Editing a minibinder against MazF

The target is the endoribonuclease MazF from Staphylococcaceae.

Target sequence: MVNQYDVIKVNLNPVKGNEKGKYRPCVVVSDTDFNNKVNIVWVLPVTSREKRYPTDVIIETMDNNIHGVVDCSQMRALDLGSHSYKLEDKLQQSCKTKVIERIKAILSI

Starting binder sequence: MKLSLEEFEAKLSVFERIMLEMFAIMASRPGEGEENMNFMFDLMVGDSATPEEKEKFQKAVKEGNYKEAARIMREIFIRMLKSQ

Predicted structure:
Amino acid sequence: MVNQYDVIKVNLNPVKGNEKGKYRPCVVVSDTDFNNKVNIVWVLPVTSREKRYPTDVIIETMDNNIHGVVDCSQMRALDLGSHSYKLEDKLQQSCKTKVIERIKAILSI
Amino acid sequence: MKLSLEEFEAKLSVFERIMLEMFAIMASRPGEGEENMNFMFDLMVGDSATPEEKEKFQKAVKEGNYKEAARIMREIFIRMLKSQ
Repeated sequence: MVNQYDVIKVNLNPVKGNEKGKYRPCVVVSDTDFNNKVNIVWVLPVTSREKRYPTDVIIETMDNNIHGVVDCSQMRALDLGSHSYKLEDKLQQSCKTKVIERIKAILSI
Repeated sequence: MKLSLEEFEAKLSVFERIMLEMFAIMASRPGEGEENMNFMFDLMVGDSATPEEKEKFQKAVKEGNYKEAARIMREIFIRMLKSQ
């Protein structure tokens, strides 16, 4: 089970049963109930670079386990049945607000 | 392939692109293609969709016109959020 605004490390190039792929931190942004019903999540990748674009949000997590920027311009849909992932952290409330603002702008809503 | 992806993104909004990614996932699942897409439509926008919009979405999916299916979902979703 994956909740909205969890930070997960996920293998973006999975082969079933293969753990050699690149694990990248990602913020889950899709609704928890939706995630559970379709086993798909919408995610924003986290990169270790400095903030560069208006769509970047400096990540702030509850346990300070994850550093870098949330790249709000690179939303992806992931099939959780096809990806190995691990829950690492959860966004702080102030960071959720900044991410929501970018998502609304990017989706034109 | 990378060039094709860039051309594809240039023609669609970000919302429409993510919908197409979801459609690709649903189509790859055994025995679930159109049914999963229709289930997802009902889940995401069903309360706000008109019967006509649902019929248009179902037709688009059946015909493999996923760009149109994504545009239908986007318009309904935007309308739903603005009415809140």

Every structure and outcome here is a computational prediction, and none comes from an assay.

1. What Lys11→Arg/Phe39→Tyr/Met40→Ile produces, where the target is concerned, is much tighter predicted binding. Lys11 has no steady contact, whereas arginine hydrogen-bonds to the backbone of target Ala105 and lies against Ala105 and Ile106. Phe39 touches only target Val38, while tyrosine also covers Phe34 and Lys37. Position 40 grazes target Phe34 either way. The wider coverage plausibly helps, though no single edit can take the credit. This design becomes the incumbent.

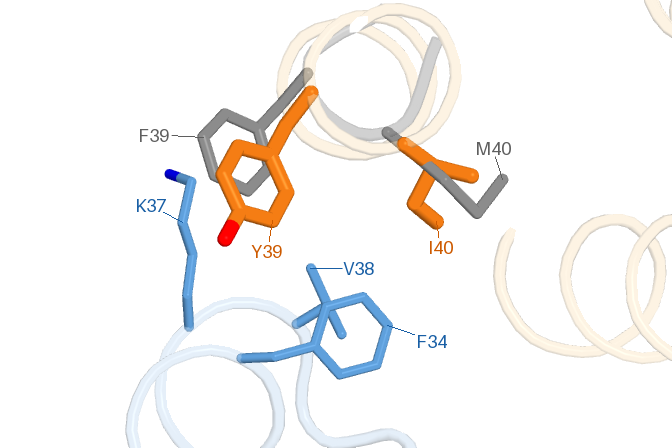
Phe39→Tyr/Met40→Ile near target Phe34, Lys37 and Val38, with the old binder laid onto the new pose, old side chains gray, new ones orange and target residues blue. Dashes in these pictures mark polar contacts in a single prediction; some don't hold up in repeat predictions, and the text doesn't count them.

2. For Arg17→Gln/Met26→Leu/Phe77→Val, the model expects binding to fall sharply. Arg17 hydrogen-bonds to the backbone of target Ser73 and Met75, and the shorter glutamine holds neither. Valine loses the contact that Phe77 makes with target Leu107. Leucine still rests on target Ile40, so the other two edits are likelier causes. The incumbent stays.

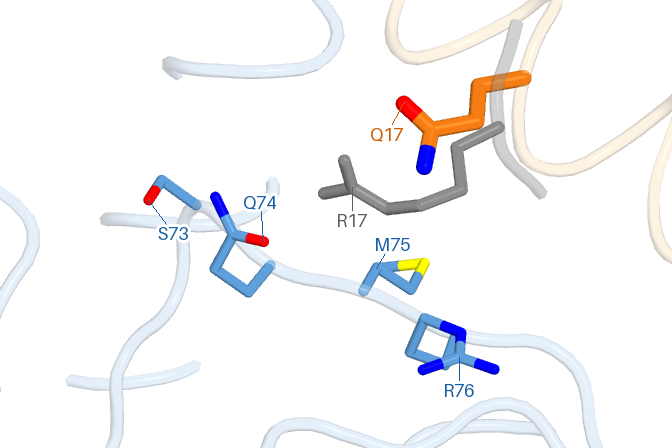
Arg17→Gln beside target Ser73, Gln74, Met75 and Arg76.

3. The predicted interaction between the target and the Asn36→Arg/Gln84→Asn variant suffers badly. In the incumbent, Asn36 sits against target Val38, and the terminal Gln84 hydrogen-bonds to target Ser108. The variant cannot be placed reliably, so its contacts are unknown. A long, positive arginine near target Lys37 may be unwelcome, and asparagine may be too short. Neither edit is kept.

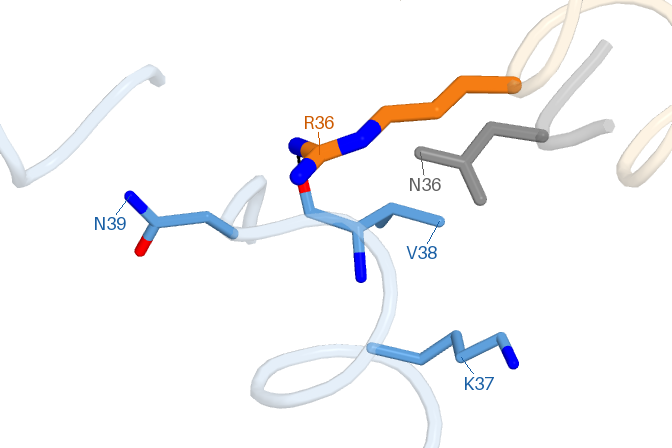
Asn36→Arg beside target Lys37, Val38 and Asn39.

4. What Ile18→Ala/Glu35→Asp produces is far weaker predicted binding. Ile18, on the binder's first helix, nestles against target Trp42, Met75 and Arg76, while Glu35, on the second, forms a salt bridge with target Lys37. No trustworthy pose emerges. Alanine would probably leave a hydrophobic hollow unfilled, and aspartate keeps the charge but has less reach. The incumbent stands.

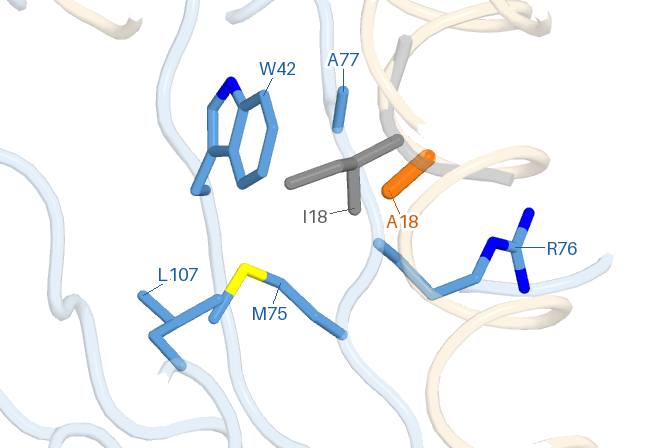
Ile18→Ala among target Trp42, Met75, Arg76, Ala77 and Leu107.

5. For Arg29→Pro/Phe77→Thr, the model expects binding to drop steeply. From the loop after the first helix, Arg29 hydrogen-bonds to the backbone of target Val38 and Asn39 and pairs with Asp79. Proline's side chain can do none of this, and threonine is a small, polar substitute for the ring against target Leu107. With the pose uncertain, these explanations remain inferences. Both edits are dropped.

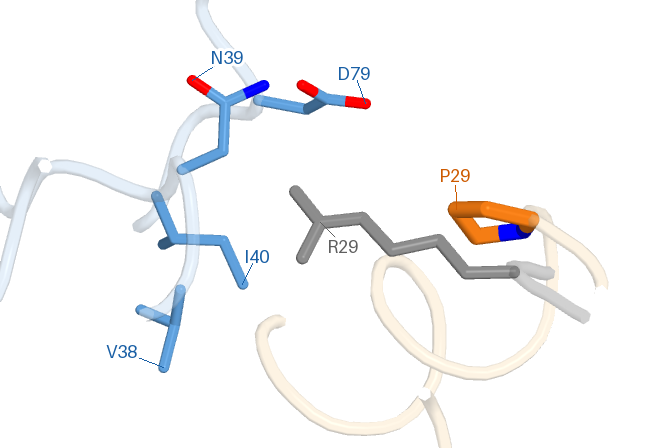
Arg29→Pro near target Val38, Asn39, Ile40 and Asp79.

6. The modelled interaction between the target and the Glu21→Ala/Leu81→Ala variant suffers greatly. Glu21 makes a salt bridge with target Arg76 and a hydrogen bond to the backbone of Ala77, whereas Leu81 only brushes target Ser108. The model finds no convincing placement. Losing the carboxylate is the obvious suspect, although Leu81 might also support the binder's fold. The incumbent remains.

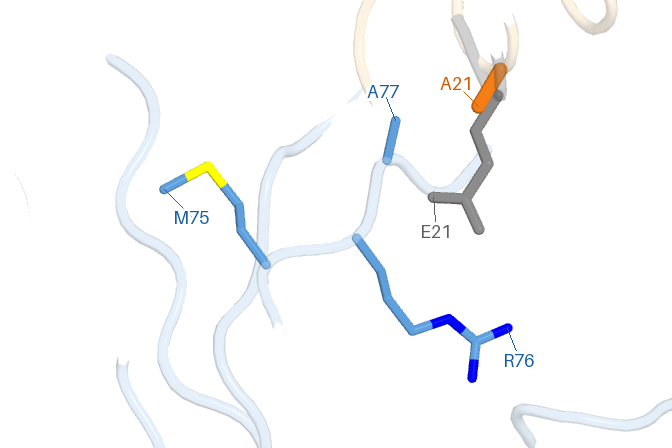
Glu21→Ala facing target Met75, Arg76 and Ala77.

7. With Glu21→Trp/Glu35→Arg/Leu43→Gln, the result is much weaker predicted binding. Tryptophan removes the negative partner of target Arg76, arginine puts a positive charge where Glu35 meets target Lys37, and glutamine makes polar a residue that leans on target Phe34. Any of these could hurt, and there is no dependable pose to tell them apart. None carries forward.

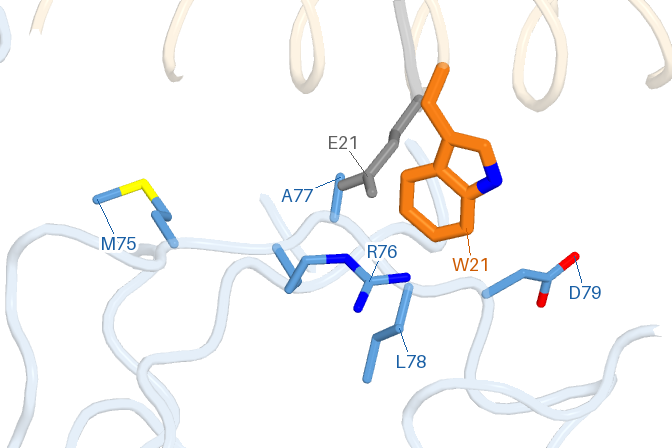
Glu21→Trp near target Arg76, Ala77 and Asp79, with the variant laid onto the earlier design's pose.

8. For Arg11→Lys/Glu21→Asp, the model expects binding to fall. Lysine keeps the hydrogen bond to target Ala105 and adds one to Ser108, but no longer lies along Ala105 and Ile106. Aspartate preserves the links to target Arg76 and Ala77. Elsewhere, binder Phe77 leaves target Leu107 and binder Arg17 loses its bond to target Met75, suggesting that conservative swaps can shift the fit. The incumbent holds.

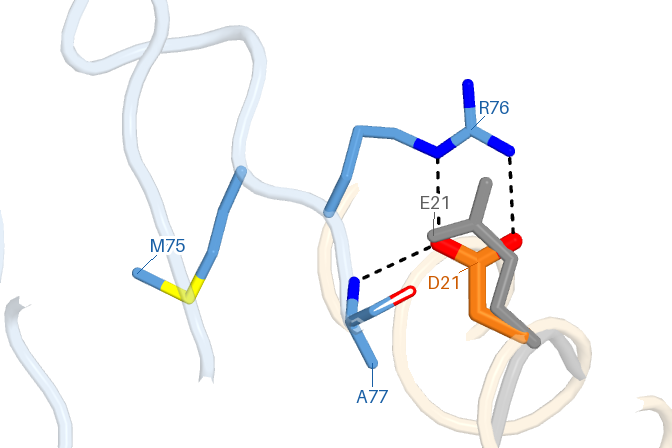
Glu21→Asp beside target Met75, Arg76 and Ala77.

9. The predicted interaction between the target and the Ile25→Trp/Phe77→His variant suffers severely. Ile25 fits against target Ile40, Leu78 and Asp79, a space that tryptophan may overfill. Histidine retains a ring but offers target Leu107 a more polar partner than phenylalanine. The variant's pose is too uncertain to check either idea, and it is set aside.

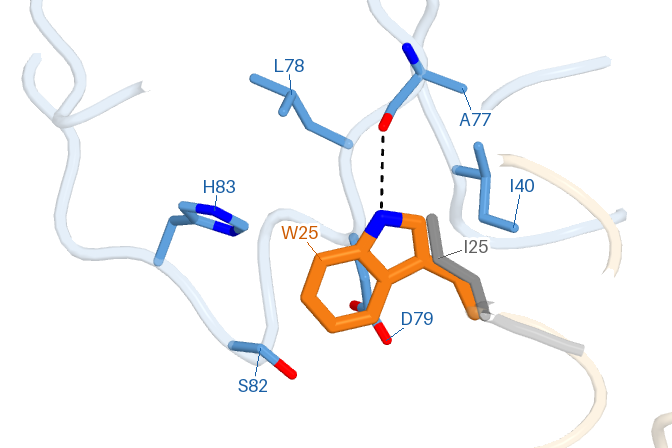
Ile25→Trp near target Ile40, Ala77, Leu78 and Asp79.

10. What Met22→Ser/Met80→Lys produces at the target is tighter predicted binding. Met22 presses on target Ile40 and Trp42, whereas serine hydrogen-bonds to Trp42. Met80 hardly reaches the target, but lysine lies against Ser108 and hydrogen-bonds to its backbone. Binder Met19 also gains contact with target Trp42, and binder Met44 with target Leu107, perhaps because the small serine lets its neighbours settle closer. This pair joins the incumbent.

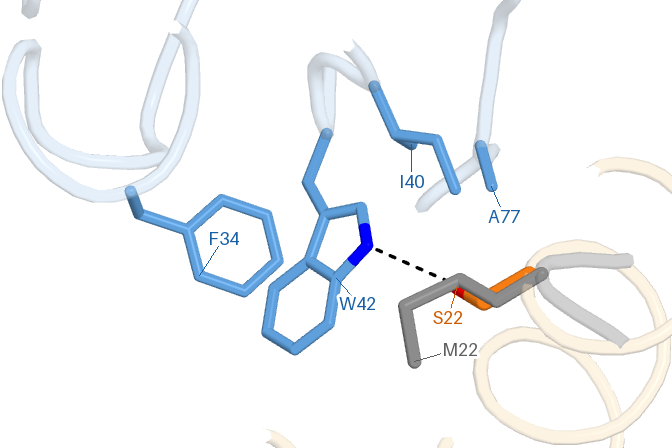
Met22→Ser among target Phe34, Ile40, Trp42 and Ala77.

11. For Glu21→Asp/Asn36→Gln/Gln84→Glu, the model expects binding to decline. Aspartate still engages target Arg76 and Ala77, Gln36 adds a hydrogen bond to the backbone of target Val38, and Glu84 keeps the bond to target Ser108. Binder Met19 loses target Trp42, but the contacts explain little. Aspartate at 21 also appears in design 8, hinting that glutamate's length matters. The incumbent is unchanged.

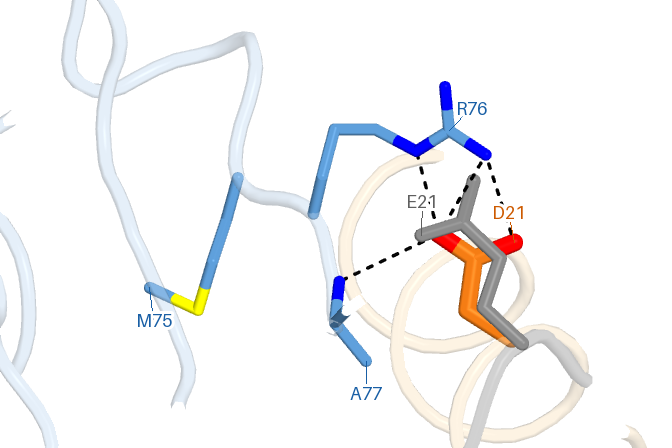
Glu21→Asp with target Met75, Arg76 and Ala77.

12. The predicted interaction between the target and the Ile18→Leu/Met26→Leu variant benefits. Both keep their target partners: Trp42, Met75, Arg76 and Ala77 for position 18, and Val38 and Ile40 for position 26. Binder Arg17 even loses its bond to target Ser73 and nears the like-charged Arg76. The contacts do not explain the gain, though leucine may fit more snugly and favors helices more than isoleucine does. This is the new incumbent.

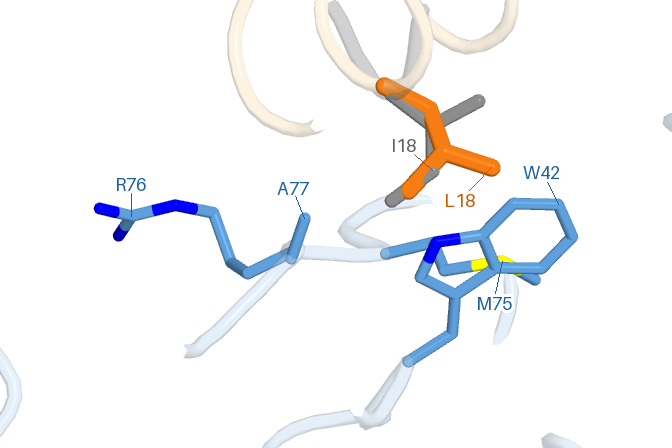
Ile18→Leu among target Trp42, Met75, Arg76 and Ala77.

13. What Leu5→Glu/Asn65→Asp/Ile72→Val produces is essentially unaltered predicted binding. These positions, on the first helix, a loop and the fourth helix, have no lasting contact with the target before or after, which probably explains the indifference. The edits are not adopted.

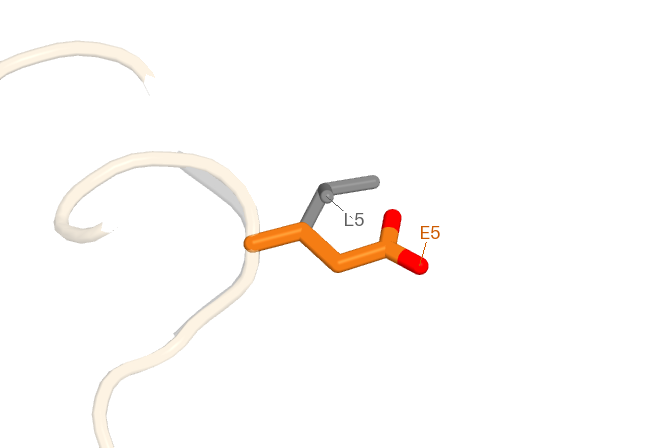
Leu5→Glu, with no target residue close enough to draw.

14. For Glu35→Asp/Met44→Lys/Phe77→Leu, the model expects binding to fall a long way. Aspartate loses the salt bridge to target Lys37. Met44 touches target Trp42 and Leu107, but lysine keeps only Trp42 and brings a charge to a hydrophobic patch. Leucine at 77 also lets go of target Leu107, so stripping that residue of both partners may be especially costly. The incumbent stays.

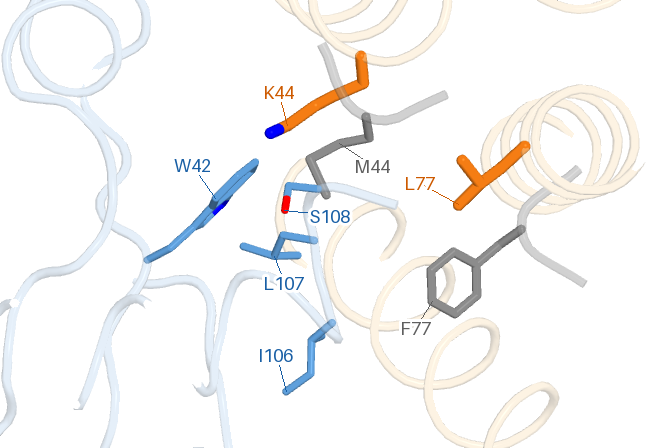
Met44→Lys/Phe77→Leu near target Trp42, Ile106, Leu107 and Ser108.

15. The modelled interaction between the target and the Lys54→Arg/Phe77→Met variant suffers. Position 54, on the third helix, is out of contact either way, which points to the other edit. Methionine touches target Ser108 instead of Leu107, and binder Arg11 loses its hydrogen bond to target Ala105. A flexible hydrophobic chain seems an imperfect replacement for the ring. Neither edit is retained.

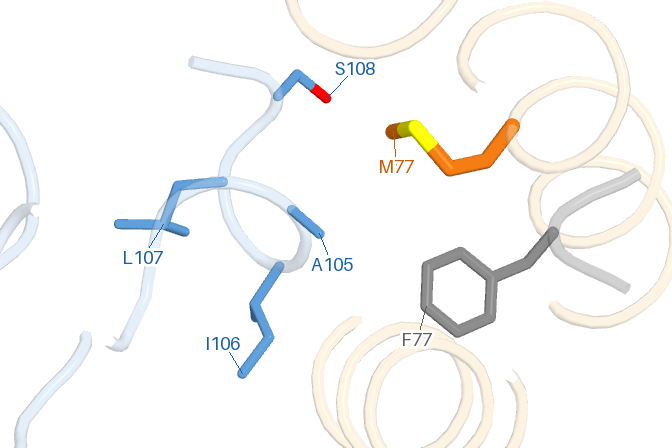
Phe77→Met beside target Ala105, Ile106, Leu107 and Ser108.

16. The outcome of Arg11→Lys/Ser22→Met/Ile40→Met is far weaker predicted binding. All three restore starting residues. Lysine keeps its bond to target Ala105 but lies against it no longer, and Met40 loses target Phe34. Met22 trades the hydrogen bond to target Trp42 for contact with Phe34, Ile40, Trp42 and Ala77, while binder Leu18, Met19 and Leu26 each lose a partner. Its bulk may crowd them away. The incumbent stands.

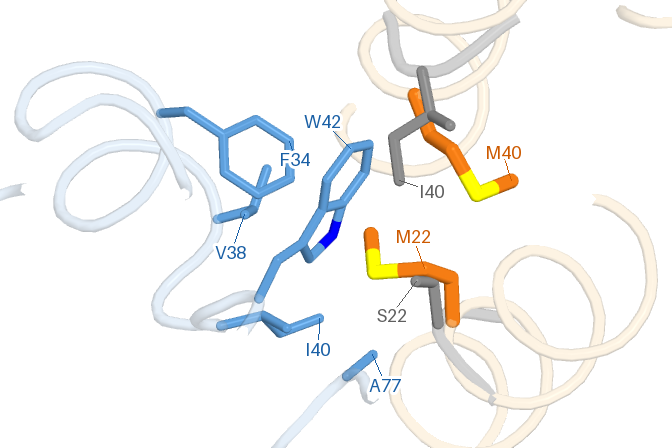
Ser22→Met/Ile40→Met near target Phe34, Val38, Ile40, Trp42 and Ala77.

17. For Ala10→Phe/Arg29→Gln, the model expects binding to hold about steady. Phenylalanine reaches target Thr55, Ser73 and Ile106, where alanine has no steady contact. Glutamine gives up the bond to target Val38, keeps that to Asn39, and replaces the salt bridge to Asp79 with a hydrogen bond. A gain may offset a loss, or both edits may be neutral. The incumbent is kept.

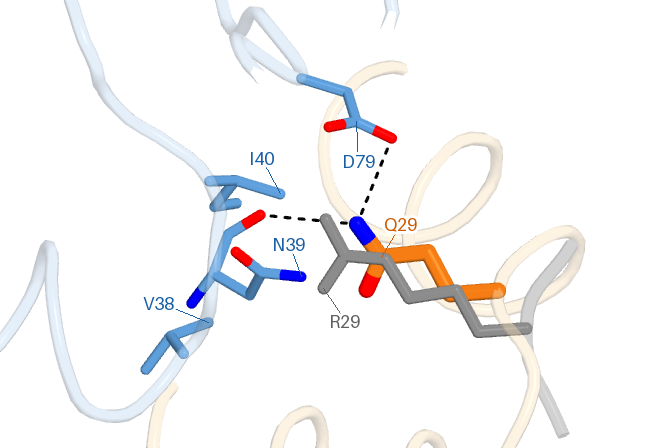
Arg29→Gln near target Val38, Asn39, Ile40 and Asp79.

18. The predicted interaction between the target and the Arg11→Phe/Ile25→Leu variant suffers. Phenylalanine still covers target Ala105 and Ile106 but cannot donate arginine's hydrogen bond. Leucine keeps the partners of Ile25, although neighbouring binder Leu26 slips off target Ile40. Either the missing bond or the changed shape could be responsible. Both edits are discarded.

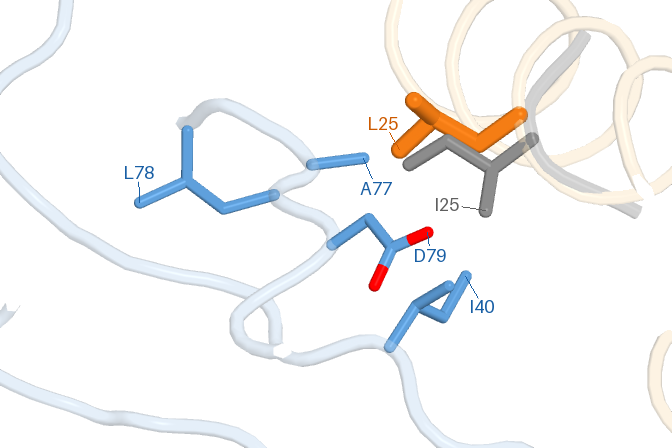
Ile25→Leu beside target Ile40, Ala77, Leu78 and Asp79.

The best overall is design 12, which carries Lys11→Arg/Ile18→Leu/Met22→Ser/Met26→Leu/Phe39→Tyr/Met40→Ile/Met80→Lys. It has a confidently modelled interface and is predicted to bind far better than the starting binder.

Final binder sequence: MKLSLEEFEARLSVFERLMLESFAILASRPGEGEENMNYIFDLMVGDSATPEEKEKFQKAVKEGNYKEAARIMREIFIRKLKSQ

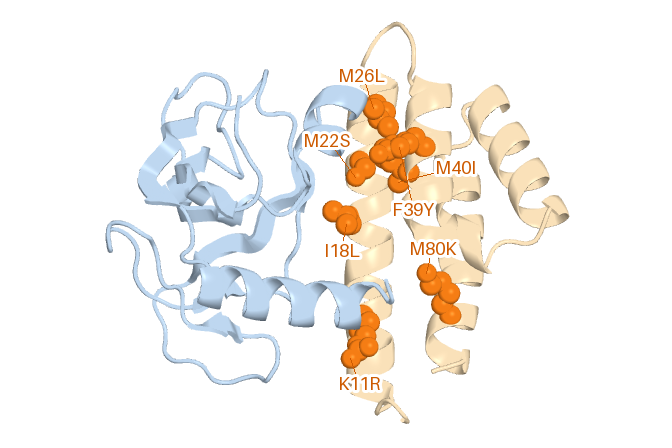
The whole final complex, with the target pale blue, the binder pale orange and side chains that differ from the start as orange spheres.

What the predictions favor against MazF is a closely fitted hydrophobic centre, although the edits came in groups and each preference is an inference. Binder Leu18, Ile25 and Leu26 supply medium-sized aliphatic side chains to the target surface around Trp42, Ile40 and Ala77, with a small Ser22 hydrogen-bonding to Trp42. Binder Tyr39, Ile40 and Leu43 cover target Phe34, and binder Met44 and Phe77 cover target Leu107. Every design that replaces Phe77 fares worse.

Around this centre, the predictions favor long polar side chains. Binder Glu21 and Glu35 pair with target Arg76 and Lys37. Binder Arg11, Arg29 and Lys80 reach the target backbone at Ala105, Asn39 and Ser108 respectively, while binder Arg17 bonds to target Gln74. Glutamine at 29 is tolerated, at least alongside Phe10.

The predictions argue against shortening or removing either glutamate, shrinking position 18, adding bulk at 22 or 25, putting proline at 29 or arginine at 36, and placing polar or charged residues at 43, 44 or 77.